# VH and VL mutations at the helical face of a MarR-family regulator

The most distinctive residue of this site was an arginine in a loop of the target, a positive charge that the antibody met with both acidic and polar groups. The target was a DNA-binding transcriptional regulator of the MarR family from Bacillota, and the binder was an antibody Fv. Poses and outcomes alike were computed, each verdict resting on a structure prediction model's view of the interface and not on an assay. Residues are numbered sequentially along each chain.

Target sequence: MNKYRNYIIGYISRTRKKAQRFLERELKNHGLEELIPSHGSILSVLYENGGKLTMKEIADLIRRDKSTVTALANKLVKLGYIEKQKCEEDKRITYIVLTEKGKSIKNKFDLISKNLIDTAYKGFTEEEEDMLAKLLNKLNQNFSQK

Starting design: VH: QVQLQESGPGLVKPSETLSLTCTVSGGSITSFLFYSGWIRQPPGKGLEWIGSINYNGRTYYNPSLKSRVTISVDTSKNQFSLKMNSMTAADTAVYYCARAQLYFDGDFLSLRGLLMAYWGQGTLVTVSS VL: QSALTQPPSVSGAPGQRVAISCTGSSANIGFDHGVHWYQQLPRTAPKLLIYGNNRRPSGVPDRFSGSQSGTSASLVITGLQPEDEADYFCQSEDLDLKATVFGTGTKVTVL

Predicted structure:
Amino acid sequence: MNKYRNYIIGYISRTRKKAQRFLERELKNHGLEELIPSHGSILSVLYENGGKLTMKEIADLIRRDKSTVTALANKLVKLGYIEKQKCEEDKRITYIVLTEKGKSIKNKFDLISKNLIDTAYKGFTEEEEDMLAKLLNKLNQNFSQK
Amino acid sequence: QVQLQESGPGLVKPSETLSLTCTVSGGSITSFLFYSGWIRQPPGKGLEWIGSINYNGRTYYNPSLKSRVTISVDTSKNQFSLKMNSMTAADTAVYYCARAQLYFDGDFLSLRGLLMAYWGQGTLVTVSS
Amino acid sequence: QSALTQPPSVSGAPGQRVAISCTGSSANIGFDHGVHWYQQLPRTAPKLLIYGNNRRPSGVPDRFSGSQSGTSASLVITGLQPEDEADYFCQSEDLDLKATVFGTGTKVTVL
Repeated sequence: MNKYRNYIIGYISRTRKKAQRFLERELKNHGLEELIPSHGSILSVLYENGGKLTMKEIADLIRRDKSTVTALANKLVKLGYIEKQKCEEDKRITYIVLTEKGKSIKNKFDLISKNLIDTAYKGFTEEEEDMLAKLLNKLNQNFSQK
Repeated sequence: QVQLQESGPGLVKPSETLSLTCTVSGGSITSFLFYSGWIRQPPGKGLEWIGSINYNGRTYYNPSLKSRVTISVDTSKNQFSLKMNSMTAADTAVYYCARAQLYFDGDFLSLRGLLMAYWGQGTLVTVSS
Repeated sequence: QSALTQPPSVSGAPGQRVAISCTGSSANIGFDHGVHWYQQLPRTAPKLLIYGNNRRPSGVPDRFSGSQSGTSASLVITGLQPEDEADYFCQSEDLDLKATVFGTGTKVTVL
């Protein structure tokens, strides 16, 4: 019988917190300590979309309201990773564009992302990875009851 | 702006191997958020996922096709390819390459599953004697 | 035998509301990594219409909306237009198959 049955929600909560702290340490180790994970989301979608997106497109891609994206983008502008550009044809449209500094750190984010997943699955077999996903799904569905 | 273009033969003889290539422009095939995938559609029928390859080279295949499918990348040319062995008339279809994307639900730790964000125009492959 | 089942066709007059169901299981739609919808106009490639159950990409009219509940998803078109006549496919990941799965497809006819 599982001795630790009552702790399962605590384990999930602590696991997410440890993953977040790991990501923060990785950012620091790569000289990016001024950034938070939500900044990483903005930079990542820019890297994948040619380095240029509107504020609205970013908000859609990272699932955040426009005011939150604006605040995050303003910090990234201040740090020099992105800049704002007005559309020449329609001045109502503002593009968010990667700077050379912003482009230069792409490999660091790719490495940080790989390190996060590799750390999570260290010592797992392929069968264990699959079973973990199934068990987490089963647990998650128990809280979606009508 | 990401664009995908399929290239390869439009006619394949029964029992031979189909070989298709997808050239990606406007985006890297090795990016963390993206998988490179192949989907097919027999004439007048629905969409069937063939398989995908992710940023670290791990491949995922439709179980019904797995024994005869290989997907690979050529990162130097920003291309990915499909090989499908032992073609039959049932494999006649339009073959699409697609760029599948993970998307965020909030922050970098909150990724959700794959959507086919970009599609090639498709290439008809006919399997005929 | 498709993992995601859609009605073969639905129809409506211009201005009407139509709904397209996508019925799955706990291993796919219930897994909730997002249900995506694609519009396929005749002789063209599919185009992303809705992603993550209910999100519209830029450029998709607000008359298109999506939802997910339990193991099913729905695409709704309000104010039906002649240009909406197309095939529509849902998509989800399937945990048991370890595969991307598409729905059987629904032809929308504008009367």

That arginine was R63 of the target. In the starting model, VH D105 formed a salt bridge with it and VL N54 a hydrogen bond, while VL R55 lay against it despite the like charge. Elsewhere, VH D107 paired with target R16, VH F108 and L109 covered the apolar surface around target L23, and VL L95 rested on target A133, K134 and N137. Each mutation below was made on the running best at that point.

## VL Y51S

Assuming the binder acquired VL Y51S, the complex with the target was predicted to be about as stable as before. Y51, a framework residue just before CDR-L2, made only a marginal approach to target L61, and S51 made a similarly slight one to R63. With so little contact at stake, the small polar replacement probably cost little. The running best was unchanged.

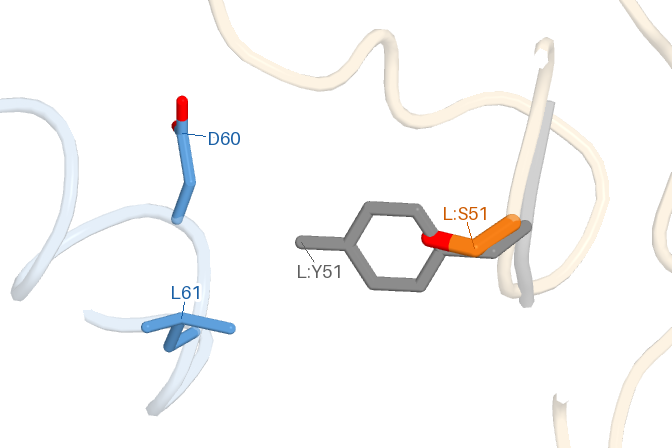
VL Y51S near target D60 and L61, with the old side chain in gray, the new one in orange and the target's residues in blue. Dashes in these pictures mark polar contacts in a single prediction; the discussion ignores those that don't recur across predictions.

## VH F32R

On the matter of VH F32R, predicted binding suffered. F32, in CDR-H1, had lain against target S113. The model did not settle on a position for R32, so no dependable contact replaced the lost one. A likely reason is that a flexible, charged chain could not stand in for a flat aromatic ring here. F32 was retained.

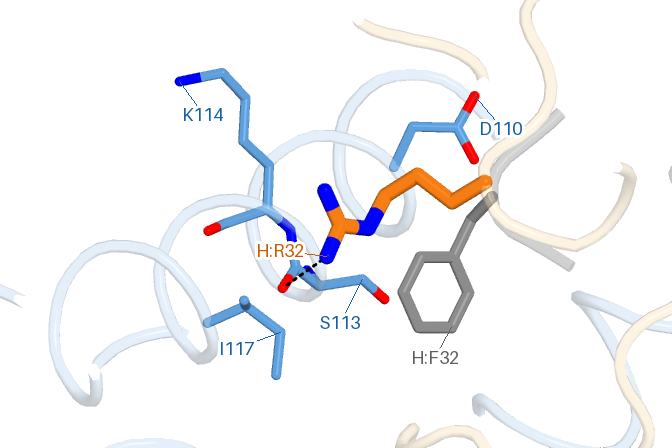
VH F32R near target D110, S113, K114 and I117.

## VL S26G

In the presence of VL S26G, predicted binding to the target appeared essentially unaffected. S26, in CDR-L1, sat at the edge of target N137 and Q141. G26 offered a backbone hydrogen bond to N137, while VL L95 lost its contact with K134. The gain and the loss may roughly have offset each other. The mutation was not carried forward.

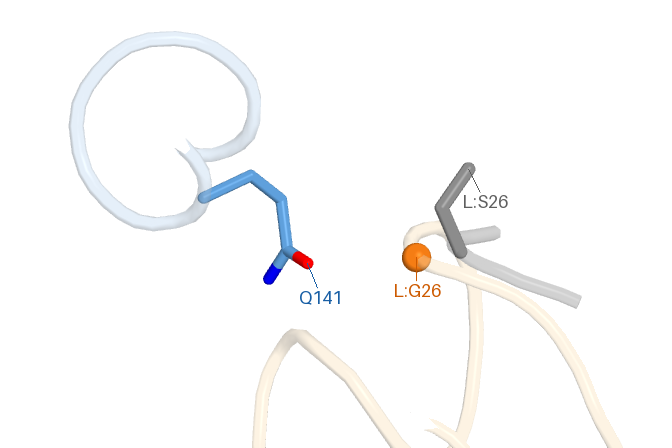
VL S26G near target Q141.

## VH L109I

Assuming the binder acquired VH L109I, the complex was predicted to be about as stable as before. L109, in CDR-H3, covered target R16, Q20, L23 and L116; I109 kept only L23 and L116. Nearby, VH L33 gained contact with D110, and VH F104 moved from S44 to F109, while VH F108 reached L27. Isoleucine is as apolar as leucine, which probably explains why the core of this contact survived. L109 stayed.

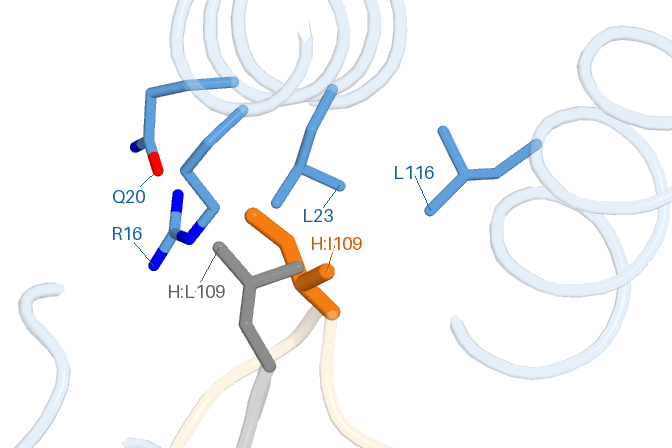
VH L109I near target R16, Q20, L23 and L116.

## VL F31D

On the matter of VL F31D, predicted binding was largely unaffected. Both F31 and D31, in CDR-L1, rested against target N137. Asparagine is polar but uncharged, so it could plausibly accept either neighbor. The running best kept F31.

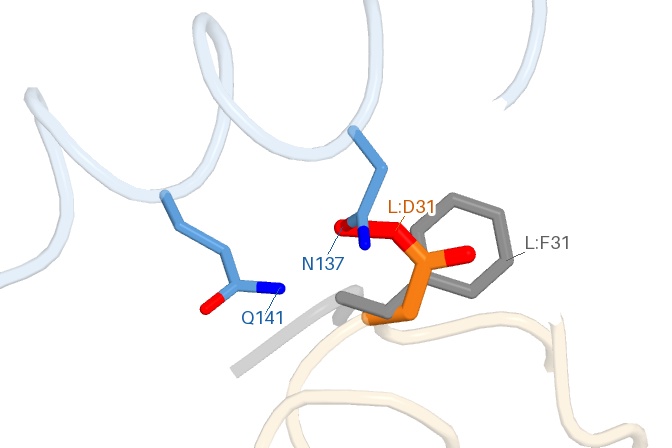
VL F31D near target N137 and Q141.

## VH S31Y

In the presence of VH S31Y, predicted binding to the target appeared about the same. S31, in CDR-H1, had no steady target contact, whereas Y31 lay against K106 and D110 and formed a hydrogen bond to D110. VH F32 also reached D110, and VL S26 met Q141. The contacts alone do not explain why these additions brought no predicted benefit. S31 was retained.

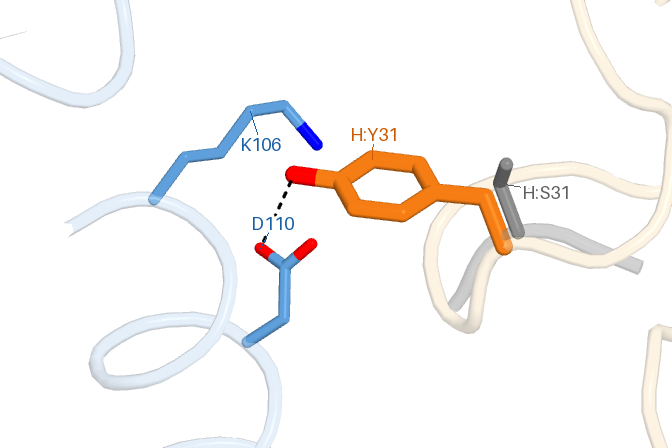
VH S31Y near target K106 and D110, with the old binder laid onto the new pose.

## VH L102Y

Assuming the binder acquired VH L102Y, the complex with the target was predicted to be more stable. Yet neither L102 nor Y102, in CDR-H3, held a steady target contact. The mutant even lost the salt bridge from VH R58 to E129 and the packing of VL K98 against D130. The contacts therefore do not account for the result; an indirect effect on the loop is possible but was not shown. L102Y was carried forward as part of the new running best.

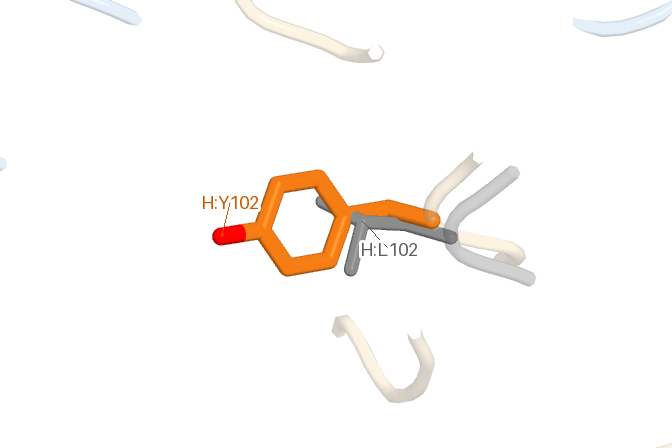
VH L102Y, with no target residue close enough to be drawn.

## VL Y51W

On the matter of VL Y51W, tested with VH L102Y in place, predicted binding improved. In this background, Y51 formed hydrogen bonds to the backbone of target D60 and L61; W51 instead lay against both residues. Three VH contacts also appeared: V2 with N49, a backbone hydrogen bond from T30 to K106, and a hydrogen bond from Q101 to N49. The larger aromatic surface probably suited L61, though the distant gains may have contributed. Y51W joined L102Y in the running best.

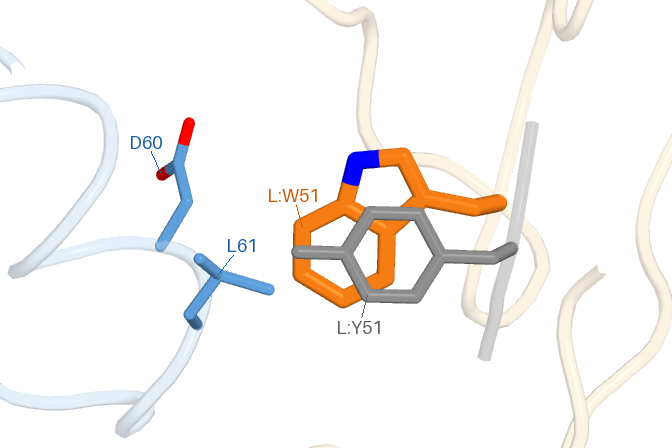
VL Y51W near target D60 and L61.

## VL G52A

In the presence of VL G52A, predicted binding to the target appeared diminished. G52, in CDR-L2, made a backbone hydrogen bond to R63, which A52 replaced with only slight contact. The added methyl group may have been enough to disturb this close approach. G52 was kept.

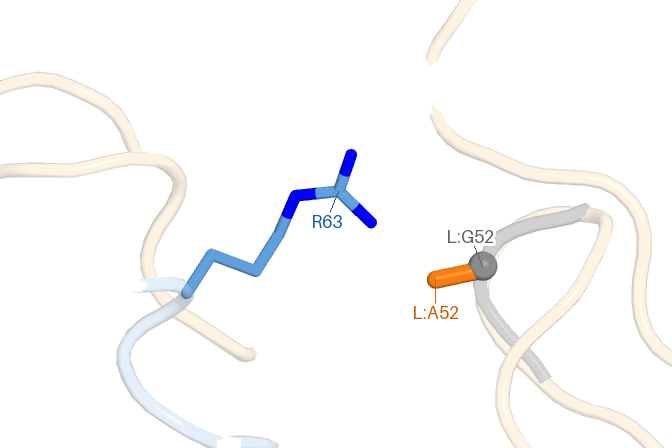
VL G52A near target R63.

## VH Y118Q

Assuming the binder acquired VH Y118Q, the complex was predicted to be far less stable. Y118, late in CDR-H3, both packed against target N49 and formed a hydrogen bond to it; Q118 had no steady target contact. The contacts of VH V2 and Q101 with N49 disappeared too, as did the T30 bond to K106, while VH F108 gained S113. Glutamine is polar but lacks an aromatic ring, which probably mattered here. Y118 stayed.

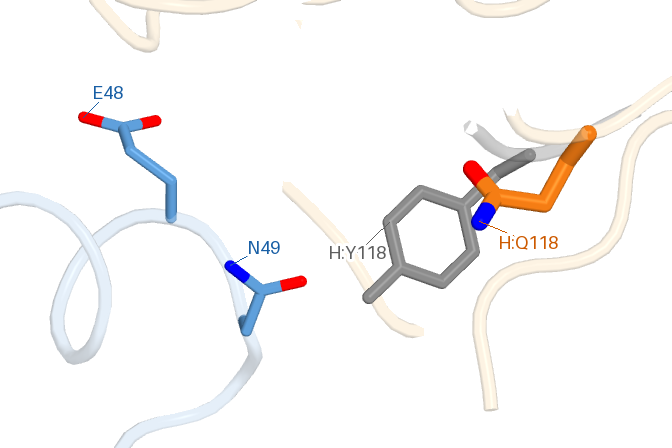
VH Y118Q near target E48 and N49.

## VH Y103W

On the matter of VH Y103W, predicted binding suffered severely. Y103, in CDR-H3, touched target L61 and R63, but W103 kept only R63. VH L33 lost S44 and E48, and VH Q101 lost its hydrogen bond to N49; a new salt bridge between VH R99 and E48 did not compensate in the prediction. The bulkier ring may have fitted poorly at this position. Y103 was retained.

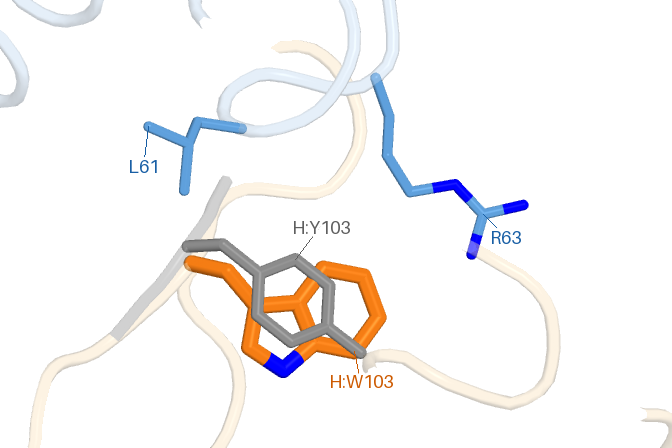
VH Y103W near target L61 and R63.

## VH Y55D

In the presence of VH Y55D, predicted binding to the target appeared greatly diminished. Y55, in CDR-H2, had only grazed target K114, and D55 made no steady contact, despite carrying the opposite charge. VH R58 regained its salt bridge with E129 and also met E126, and the VH G106 backbone bonded to S41. Against this, V2 lost N49, T30 lost K106 and L33 lost S44. The slight local change does not by itself explain so large a drop. Y55 was kept.

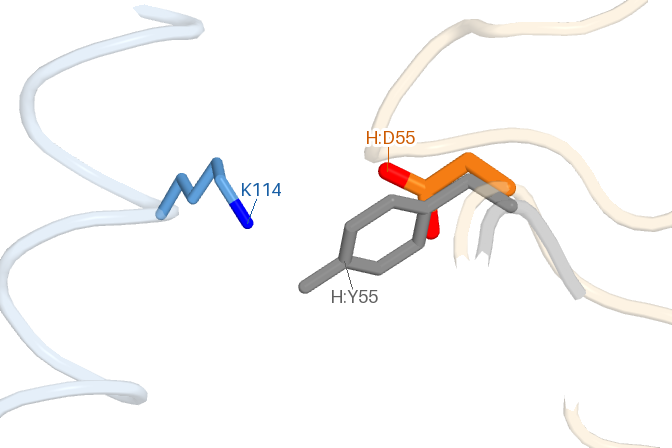
VH Y55D near target K114, with the old binder laid onto the new pose.

## VH Q101N

Assuming the binder acquired VH Q101N, the complex with the target was predicted to be far less stable. Q101, in CDR-H3, formed a hydrogen bond to N49, and N101 made no steady contact. Asparagine carries the same amide on a shorter chain, so reach was probably the difficulty. The returning salt bridge between VH R58 and E129 did not rescue the prediction. Q101 stayed.

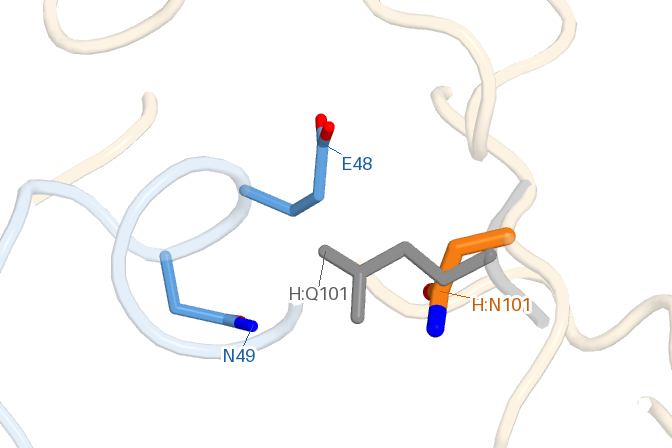
VH Q101N near target E48 and N49.

## VH Y118R

On the matter of VH Y118R, predicted binding suffered severely. As with glutamine at this position, R118 lost both the packing and the hydrogen bond to N49. VH V2 again lost N49, T30 lost K106, and L33 lost S44, while VL R55 gained contact with R63. A long polar chain, charged or not, evidently did not replace the tyrosine in the model. Y118 was retained.

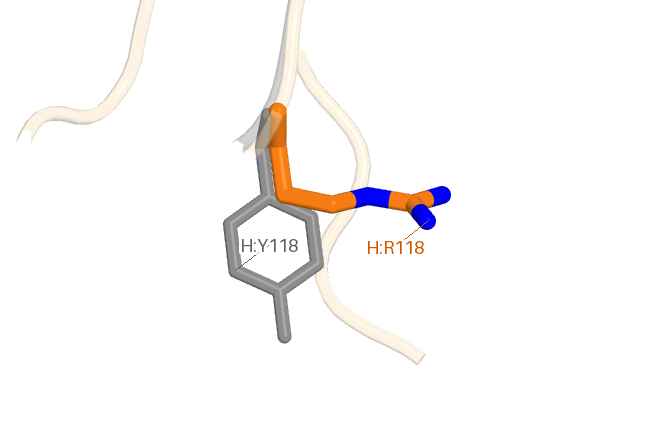
VH Y118R, with the old binder laid onto the new pose and no target residue close enough to be drawn.

## VH F32W

In the presence of VH F32W, predicted binding to the target appeared enhanced. F32 now rested against S113, K114 and I117; W32 lay against D110 and S113 and added a hydrogen bond to S113. VH Y103 and D105 lost their packing against R63. Tryptophan kept an aromatic surface and could also form a hydrogen bond, a combination that probably suited this partly polar patch. F32W joined L102Y and Y51W in the running best.

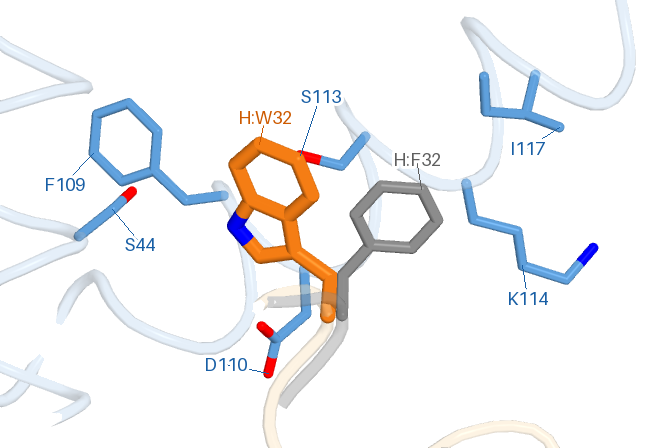
VH F32W near target S44, F109, D110, S113, K114 and I117.

## VH Y55R

Assuming the binder acquired VH Y55R, the complex was predicted to be far less stable. Y55 had packed against K114, whereas R55 formed a hydrogen bond to S113. New salt bridges joined VH R99 to E48 and VH D105 to R63, and Y103 met R63 again. However, T30 lost K106, Q101 lost N49, and the VL S26 backbone lost Q141. Since aspartate had also failed here in the predictions, loss of the aromatic ring is a likelier common cause than charge alone. Y55 stayed.

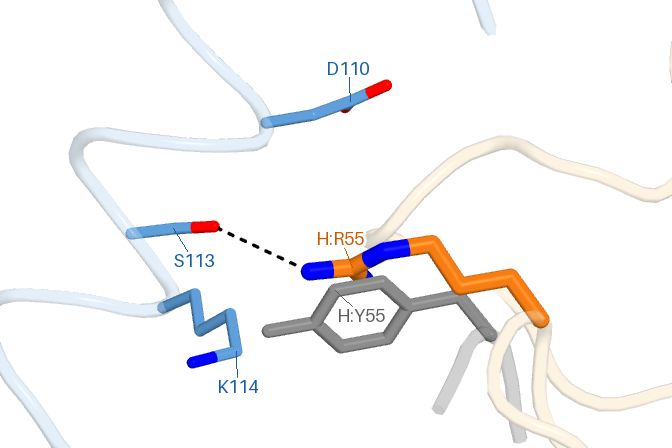
VH Y55R near target D110, S113 and K114.

## The resulting design

The overall best was the running best carrying VH L102Y, VL Y51W and VH F32W. It was predicted to bind far better than the starting design, with a confidently modelled interface.

Final design: VH: QVQLQESGPGLVKPSETLSLTCTVSGGSITSWLFYSGWIRQPPGKGLEWIGSINYNGRTYYNPSLKSRVTISVDTSKNQFSLKMNSMTAADTAVYYCARAQYYFDGDFLSLRGLLMAYWGQGTLVTVSS VL: QSALTQPPSVSGAPGQRVAISCTGSSANIGFDHGVHWYQQLPRTAPKLLIWGNNRRPSGVPDRFSGSQSGTSASLVITGLQPEDEADYFCQSEDLDLKATVFGTGTKVTVL

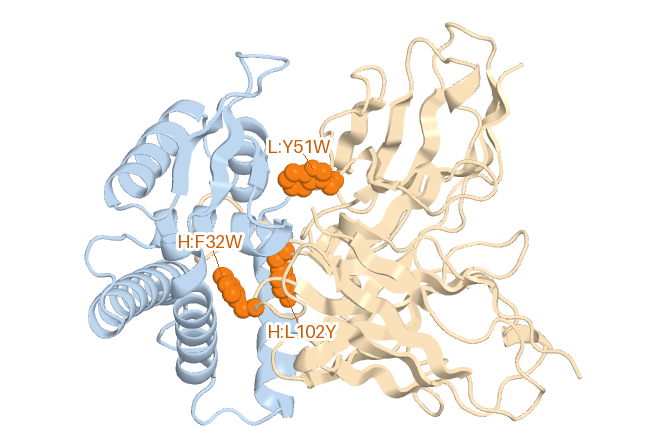
The whole final complex, with the target in pale blue, the binder in pale orange and the side chains that differ from the start as orange spheres.

## What this target wants from a binder

The predictions favored aromatic side chains at several positions around the site. At VH 32, tryptophan was preferred to phenylalanine beside target S113, and arginine was disfavored. At VL 51, tryptophan against D60 and L61 was preferred to tyrosine; serine had been neutral, but only in the starting background, where tyrosine itself made little contact. Size was not a universal advantage, since VH Y103 did not tolerate tryptophan.

Near target N49, the predictions favored tyrosine at VH 118 and glutamine at VH 101. Glutamine and arginine failed at the first, and the shorter asparagine at the second. VH Y55, beside K114, was best left aromatic, as both acidic and basic replacements were strongly disfavored. VL G52 was best left as glycine, where its backbone could meet R63.

Other positions were more permissive. VH 109 accepted leucine or isoleucine over L23 and L116, VL 31 accepted phenylalanine or aspartate beside N137, and VL 26 accepted serine or glycine. VH S31Y showed that added contacts need not improve a prediction, and VH L102Y that an improvement need not come with a visible new contact. The VH D107 salt bridge with R16 and the VH F108 packing around L23 persisted in the final model, but neither residue was mutated, so their importance remains an inference. For further designs, the predictions favor preserving these contacts and the tyrosines at VH 55, 103 and 118, and avoiding charged replacements at VH 32, 55 and 118.